# Redesigning a nanobody against a Bradyrhizobium universal stress protein

The target is a universal stress protein from Bradyrhizobium sp.: MATQRRSYETGHRPKCLVIVDDSAEADRAVYYASRWAVRSGGGVVMLRIIETEDQNQQWLGVADIMRAEAYEEANTALDRAAGRANGIAAITPERAIREGDPIEQILAAIDEDNDIAMLVLAA

The starting nanobody, numbered sequentially rather than by an antibody scheme, is: QVQLQESGGGLVQAGGSLRLSCAASGSSSIFYTMGWYRQAPGKQREFVAISGRRRTRDAGSVKGRFTISRDNAKNTVYLQMNSLEPEDTAVYYCNVFDDRRTYWGQGTQVTVSA

Structure prediction before any mutation:
């Protein structure tokens, strides 16, 4: 799925992608990604996905405030996860928020950033 | 079945104030959004103000004059309308969203005389 990876080119370093949600699995993924970053000298990209559902939200005020509050929640979750990664590995992860279907947005994030070499998933 | 009951409308002179209330019954859930829209004769229904879980938004045309608030324990949303102008004359509709469905009240008339 991913485009050609460019991790070995001048000015690039490999990064792993972590999906930040509210699960215990995400906490473990942050830990593993942080440990990988220490061992490899690579980076971490943290992605929070705001799931948009096919809802009947034709009324302007509803859609606007829901989106604003979803972004606040996303930023709060990313702040917490980044703090954990910094505590584990003294790193400052890159952070991203995307809207849409989780699978589609994960794949798009990987396609759009050729430095992402790995997706960290924890069970 | 969610039912909405608006109250607090009426006739008021320009510069005056009204406080609208909308109480929701038939659900024990706290709504994601509760808000107000209005429709003047011959116009489309337009957004007035809305309260989410933590934030509020209002239309630019009412900014600084109207204040939305909610009491989740009573499943009730309020619209405090100050400095009313004749162009605020409309039927005001309560709208709530429970993260699945949108519900509308029957509306309450607000008439602002010069």
């Amino acid at each position: 799925m991913a485009t050609q990876r460019r991790s070995y080119e001048t000015g690039h370093r490999p990064k792993c992608l972590v999906i930040v949600d509210d699960s215990a699995e995400a906490d473990r993924a942050v830990y593993y990604a942080s440990r990988w970053a220490v061992r490899s000298g690579g980076g971490v990209v943290m992605l929070r996905i705001i799931e948009t559902e096919d809802q009947n939200q034709q009324w302007l005020g509803v859609a606007d405030i829901m989106r604003a509050e979803a972004y606040e929640e996303a930023n709060t979750a990313l702040d917490r996860a980044a703090g954990r990664a910094n505590g584990i590995a003294a790193i400052t992860p890159e952070r991203a928020i995307r809207e849409g279907d989780p699978i589609e947005q994960i794949l798009a994030a990987i396609d759009e950033d050729n430095d992402i070499a790995m997706l960290v998933l924890a069970a | 079945q969610v039912q909405l009951q608006e109250s607090g409308g009426g006739l008021v002179q320009a510069g005056g104030s009204l406080r609208l209330s909308c109480a929701a019954s038939g659900s024990s859930s706290i709504f994601y959004t509760m808000g107000w829209y209005r429709q003047a004769p011959g116009k489309q229904r337009e957004f007035v103000a809305i309260s989410g879980r933590r934030r509020t938004r209002d239309a630019g045309s009412v900014k600084g004059r109207f204040t939305i608030s909610r009491d989740n324990a009573k499943n009730t949303v309020y619209l405090q309308m100050n400095s009313l102008e004749p162009e605020d004359t409309a039927v005001y509709y309560c709208n709530v969203f429970d993260d699945r469905r949108t519900y509308w009240g029957q509306g309450t008339q607000v008439t602002v005389s010069a």

All structures and binding outcomes here are computed predictions, not measurements.

## CDR2 and the target's helix

The first trial is R55Y, which is predicted to bind worse than the starting nanobody. In the binder's CDR2, R55 lies against target I65 and E69, forms a backbone hydrogen bond to E69 and makes a salt bridge with E72. Tyrosine gives up the positive charge, and the variant has no reliable pose. The starting sequence remains the working design, the best so far and the base for the next trial.

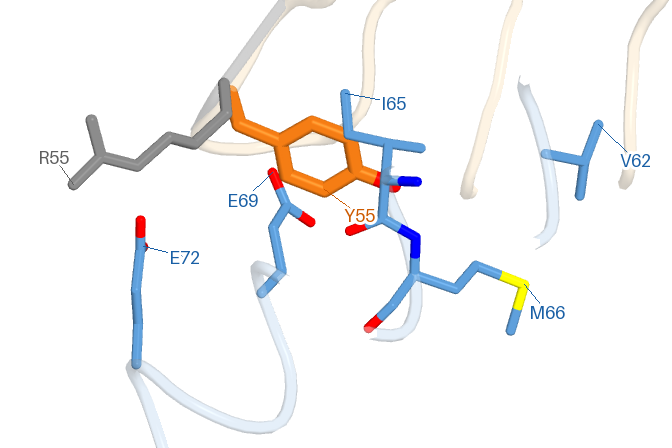
R55Y overlaid on the earlier pose near target I65, E69 and E72, with the old side chain gray, the new one orange and target residues blue. Throughout, dashed lines are the polar contacts of just the one model drawn; some don't hold up in repeat predictions, and the text doesn't count them.

F31L/F97Y/T102H comes out about level in the prediction. In CDR1, neither F31 nor L31 holds a steady contact. In CDR3, Y97 keeps the phenylalanine's packing against target V62 and M66 and adds a hydrogen bond to Q58. Where T102 only grazes target N56, H102 rests on W59 and hydrogen-bonds to the backbone of Q57. Binder R57, however, loses its contact with target I65. New contacts need not add up to a gain, and these mutations are set aside.

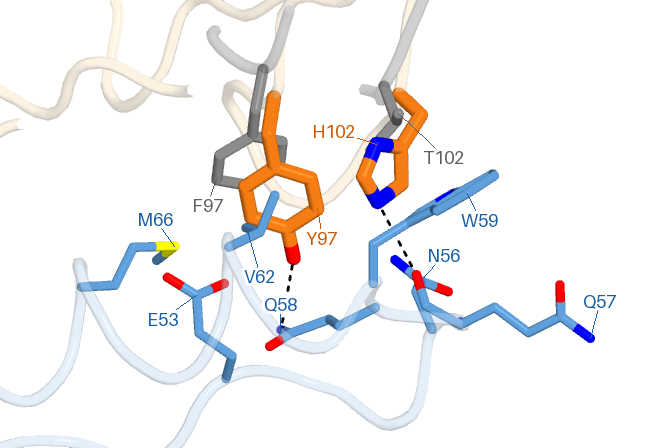
F97Y and T102H with target Q57, Q58, W59, V62 and M66.

R53T falls behind in the prediction. Binder R53 makes a backbone hydrogen bond to target E69, which threonine could in principle keep, yet the variant cannot be placed with confidence. The arginine's charge may matter beside this glutamate-rich stretch of helix.

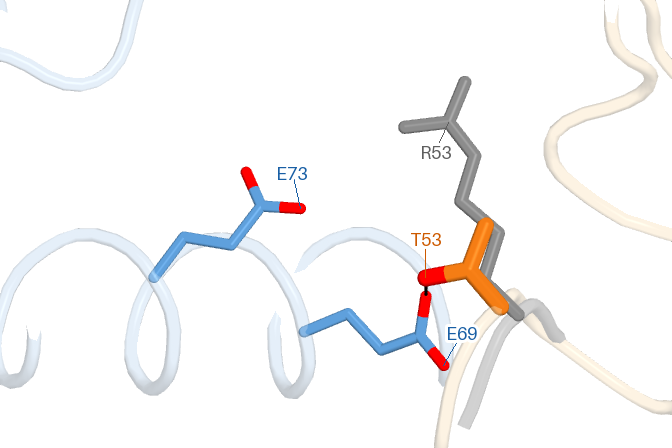
R53T with target E69 and E73.

## CDR1 and CDR2 at the helix's nonpolar face

Y32N/I50W/S51E is predicted to bind worse. In the working design, Y32 leans on target M66, I50 covers target G61, V62 and I65, and S51 just brushes I65. The variant finds no dependable pose. Tryptophan may be too bulky here, or glutamate unwelcome beside a nonpolar surface, but the three effects cannot be separated.

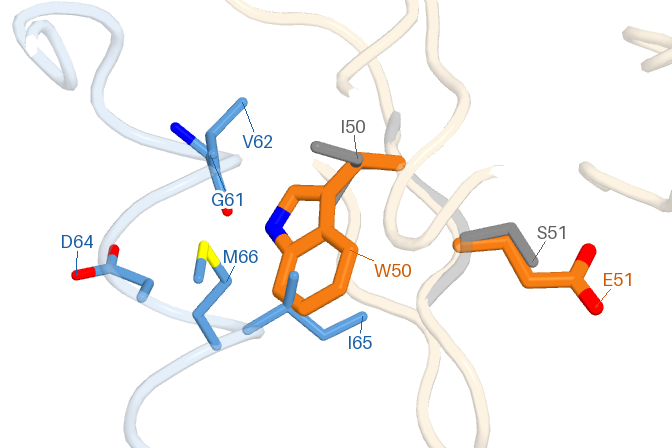
I50W and S51E overlaid on the earlier pose, with target G61, V62, D64, I65 and M66.

Y32H/I50E/R53E is predicted to bind about as well as the working design, though in a different pose. Binder H32 meets target N75 instead of M66. Binder E50 leaves the nonpolar patch for a salt bridge with target R95, and binder E53 trades the backbone bond to E69 for a place near the like charge of target E72. Because the nanobody has moved, this is no evidence that the original site tolerates these acids. The mutations are not kept.

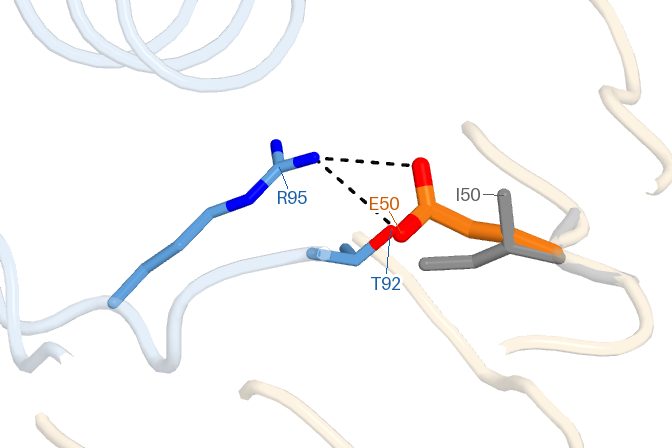
I50E with target T92 and R95, the old binder overlaid on the new pose.

## Aromatic side chains along the helix

F31L/R55Y comes out behind in the prediction. Binder F31 has no stable contact to lose, while replacing R55 again removes the salt bridge to target E72. As with R55Y alone, no trustworthy pose emerges, so the leucine does not compensate.

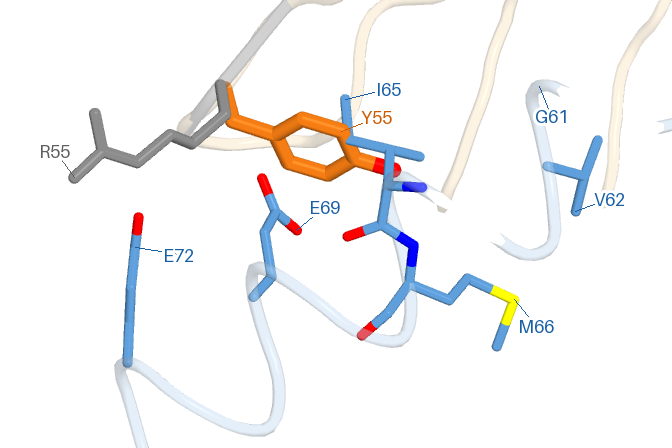
R55Y overlaid on the earlier pose, with target I65, M66, E69 and E72.

F31L/R55Y/F97Y comes out ahead in the prediction and becomes the working design. Binder Y55 now lies along target I65, A68, E69 and E72, keeps the backbone bond to E69 and replaces the E72 salt bridge with a hydrogen bond. Binder Y97 covers target V62 and M66 as F97 does, L31 has no steady partner, and binder Y32 gains a hydrogen bond to E69.

Only F97Y distinguishes this variant from the previous one, so it makes the difference in this background, although its own contacts do not show why. It brings no gain alongside F31L/T102H, which suggests that the two tyrosines depend on each other.

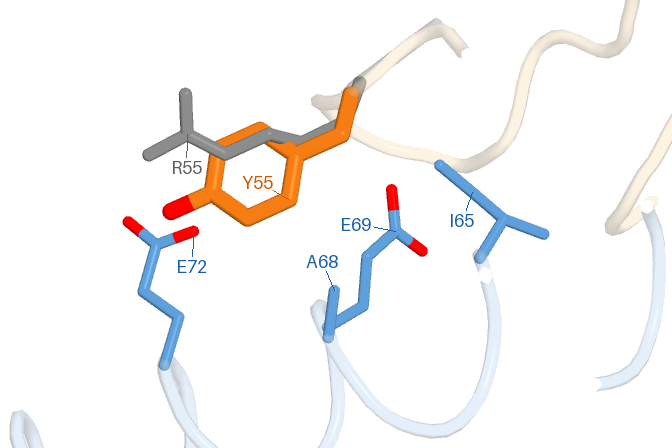
R55Y with target I65, A68, E69 and E72.

T33V/R53G/Y55H is predicted to bind worse than this new working design. Before the change, binder T33 skims target V62, I65 and M66, R53 has a salt bridge to target E73 as well as its backbone bond, and Y55 spreads along the helix. Afterwards the pose is uncertain. Losing the arginine's charge or shrinking the ring could each be responsible.

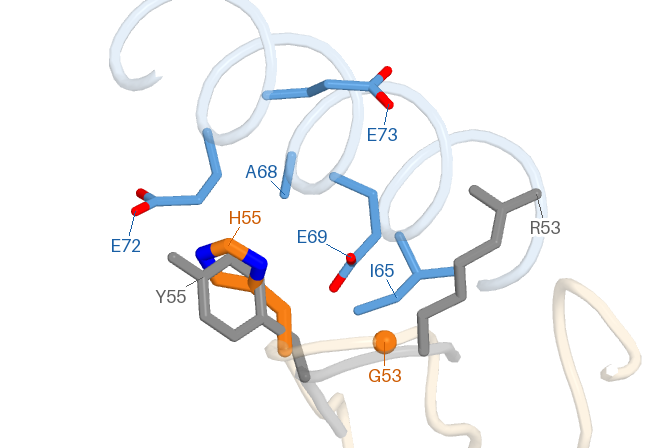
Y55H and R53G with target I65, A68, E69, E72 and E73.

I50V/Y97W lands far behind in the prediction, with no reliable pose. Both mutations alter the packing around target V62: binder I50 also touches G61 and I65, and binder Y97 also touches M66. Valine removes a carbon from one contact while tryptophan adds bulk to the other.

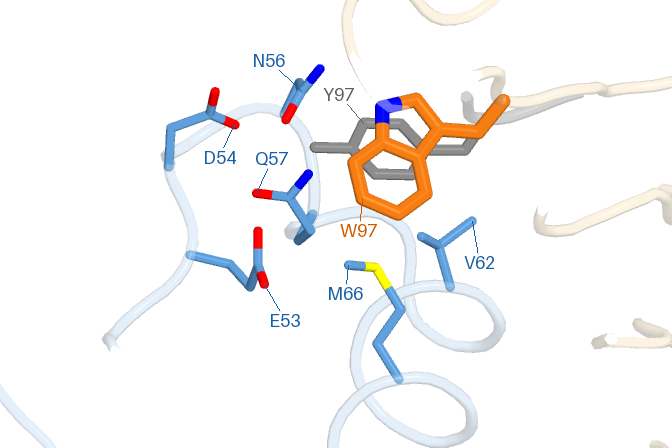
Y97W from the double mutant, overlaid on the earlier pose with target E53, V62 and M66.

Y97W alone is also predicted to bind far worse. The tyrosine's fit against target V62 and M66 gives way to an unsettled pose, so this mutation suffices for a large loss, and the effect of I50V stays unknown. Phenylalanine and tyrosine both pack here, suggesting room for a single ring but not for tryptophan's fused pair.

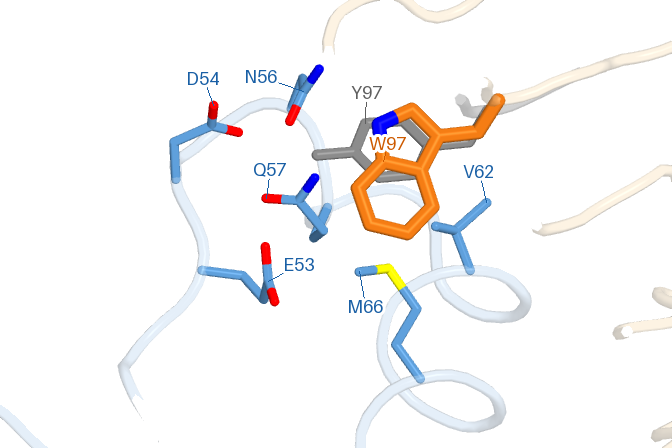
Y97W overlaid on the earlier pose, with target E53, N56, V62 and M66.

## Small side chains facing target I65

With T33V alone, the nanobody is predicted to bind better, and the mutation joins the working design. Threonine only skims target V62, I65 and M66, whereas valine packs against all three. The two side chains are similar in shape, but valine has a methyl in place of the hydroxyl, which probably suits this nonpolar patch. In the framework, Y37 gains a hydrogen bond to the backbone of target L60, while F47 leaves target G61. T33V is also part of the losing T33V/R53G/Y55H, so a combination can hide a useful mutation.

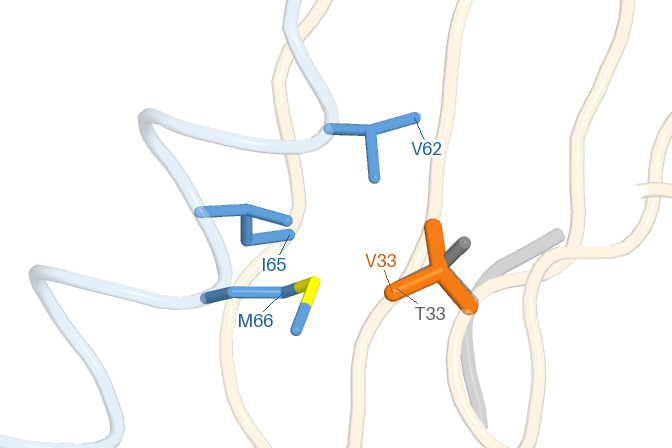
T33V with target V62, I65 and M66.

S51N leaves predicted binding about the same and is not carried forward. Serine and asparagine both make only glancing contact with target I65, so exchanging these neutral polar side chains appears to matter little.

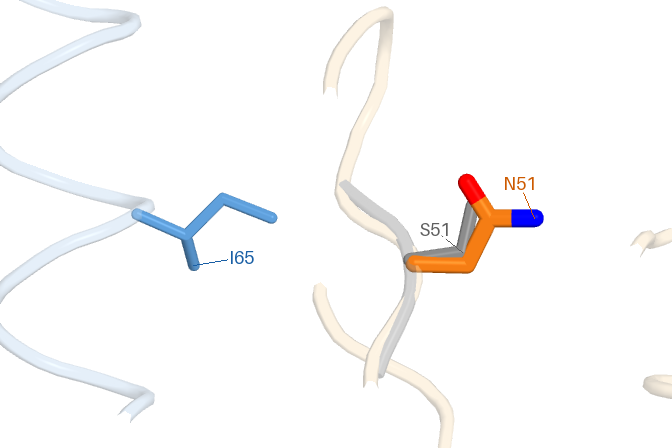
S51N with target I65.

## The target's loop and the neighbouring helix

S28I/T102H moves ahead in the prediction, and both mutations are kept. Binder position 28 has no steady contact before or after. T102 merely grazes target Q57 and W59, while H102 settles against W59, plausibly because a flat ring offers the tryptophan more surface.

Other contacts shift too. Binder L31 now reaches target E69 and A70, and binder R100 hydrogen-bonds to the backbone of target T52. Binder Y32 loses its contacts with M66 and E69, and Y37 its bond to L60. Neither mutation is tested alone, so the gain belongs to the pair.

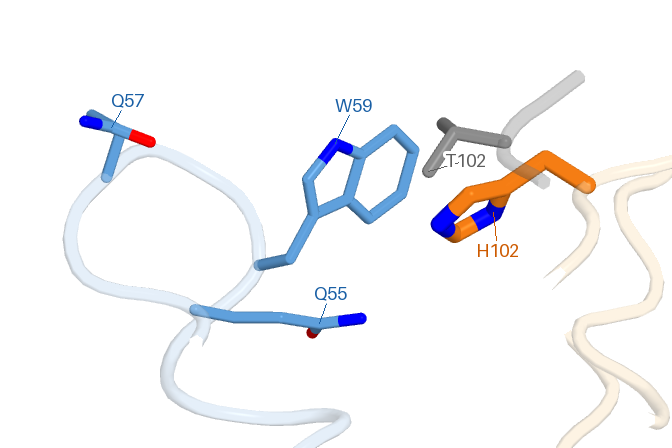
T102H with target Q55, Q57 and W59.

G52L/Y55F is predicted to bind far worse, and its placement is uncertain. Binder G52 sits at the edge of contact with target I65 and E69, where a leucine may not fit. Phenylalanine keeps the ring of Y55 but lacks the hydroxyl for hydrogen bonding to target E72. Either change could contribute.

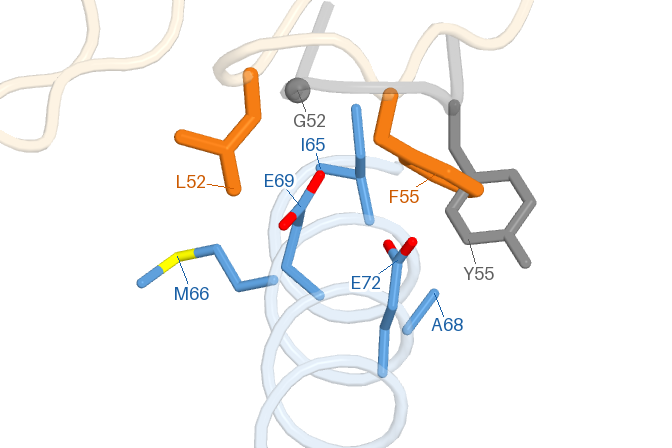
Y55F and G52L with target I65, A68, E69 and E72.

R100I drops far behind in the prediction. From CDR3, R100 holds the target's loop through a salt bridge to E51 and a hydrogen bond to the T52 backbone. Isoleucine makes neither and scarcely reaches target Q55. Binder Y97 also loses a hydrogen bond to target E53, and L31 comes away from E69 and A70. New contacts from binder H102 to target N56 and V62 do not compensate. This acidic loop seems to favor a long, positive side chain.

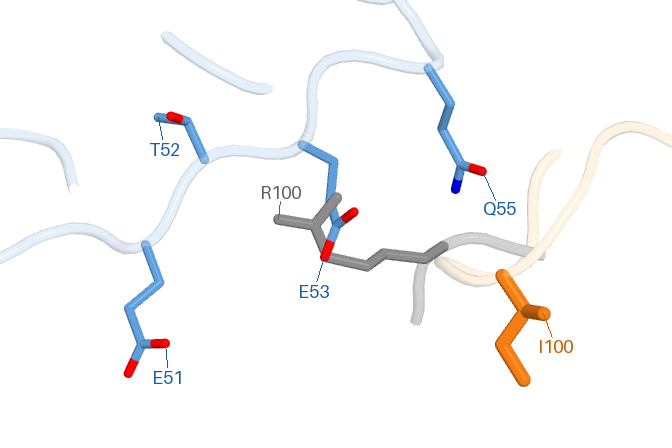
R100I with target E51, T52, E53 and Q55.

For L31Y/I50L, predicted binding is far worse. Binder L31 packs against target E69 and A70, but Y31 only brushes E73. Binder L50 keeps target G61 and V62 while losing I65. Elsewhere, binder Y55 loses its packing on I65 and Y97 its packing on target E53, while R100 gives up the T52 bond and gains packing and a salt bridge with E53. Both the larger tyrosine and leucine's different branching may spoil the fit.

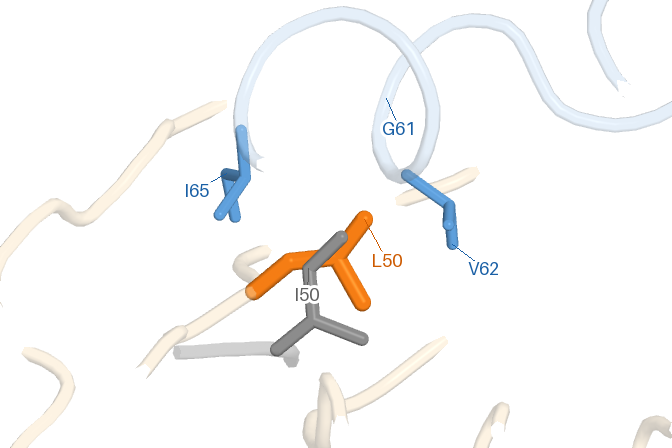
I50L with target G61, V62 and I65.

G52D comes out far behind in the prediction, without a dependable pose. Where glycine lightly touches target I65 and E69, aspartate adds bulk and a negative charge near a glutamate. Together with G52L/Y55F, this suggests that the position has little room for a side chain or needs glycine's backbone flexibility.

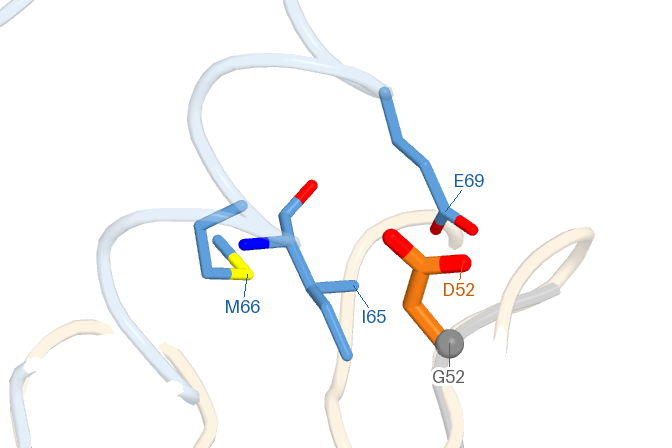
G52D overlaid on the earlier pose, with target I65, M66 and E69.

## CDR3 at the edge of the interface

D98T/D99N is predicted to bind better and enters the working design. Neither position has a steady target contact, before or after. Binder N95 gains packing against target W59, and binder R54 loses packing against E72, so direct contacts do not readily explain the result. Removing two negative charges may ease repulsion from an acidic target surface.

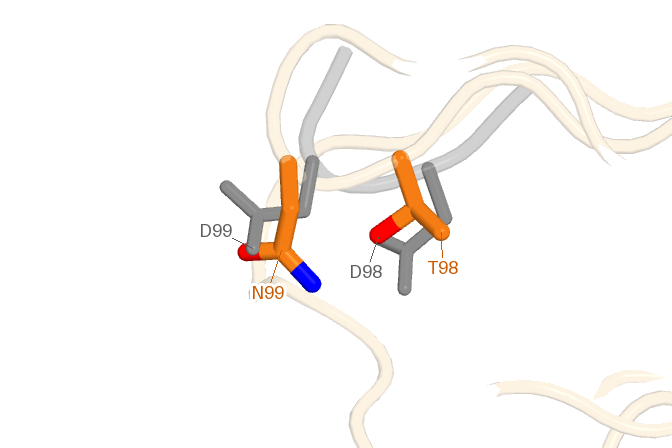
D98T and D99N, with no target residue close enough to be drawn.

## The whole interface

The best design carries S28I/F31L/T33V/R55Y/F97Y/D98T/D99N/T102H. It is predicted to bind far better than the starting nanobody, with moderate confidence in the modelled interface.

Its sequence is: QVQLQESGGGLVQAGGSLRLSCAASGSISILYVMGWYRQAPGKQREFVAISGRRYTRDAGSVKGRFTISRDNAKNTVYLQMNSLEPEDTAVYYCNVYTNRRHYWGQGTQVTVSA

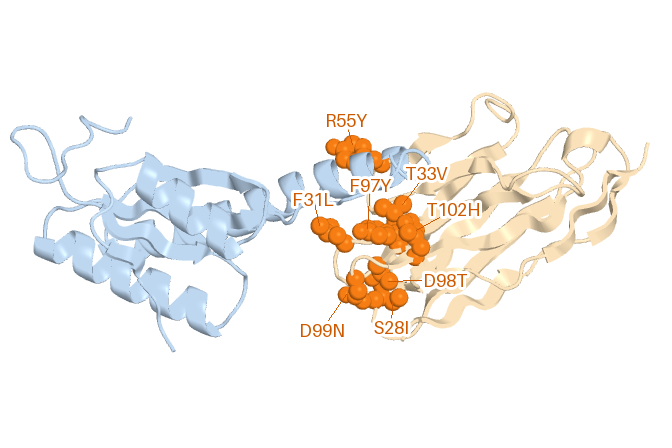
The whole final complex, with the target pale blue, the binder pale orange and side chains that differ from the start as orange spheres.

Against the target helix's G61, V62, I65 and M66, the predictions favor closely fitted packing: valine at binder position 33, isoleucine at 50 and tyrosine at 97. With Y97 present, they favor tyrosine at 55 lying along the helix, while binder L31 covers target M66, E69 and A70. Target W59 is met by binder Y37, N95, H102 and W104, mostly flat rings.

Around this core, the predictions favor positive charge. Binder R54 pairs with target E72, R57 with target D64 and R100 with target E51, while binder residues 53 to 55 make backbone hydrogen bonds to target E69. Neutral residues at 98 and 99, tested together, are preferred to two aspartates.

The predictions argue against tryptophan at binder position 97, replacing the glycine at 52, and giving up the arginines at 53 or 100. No variant that replaces binder I50 comes out ahead, though each carries other mutations too. Overall, they favor a snug nonpolar centre ringed by arginines, with little negative charge nearby.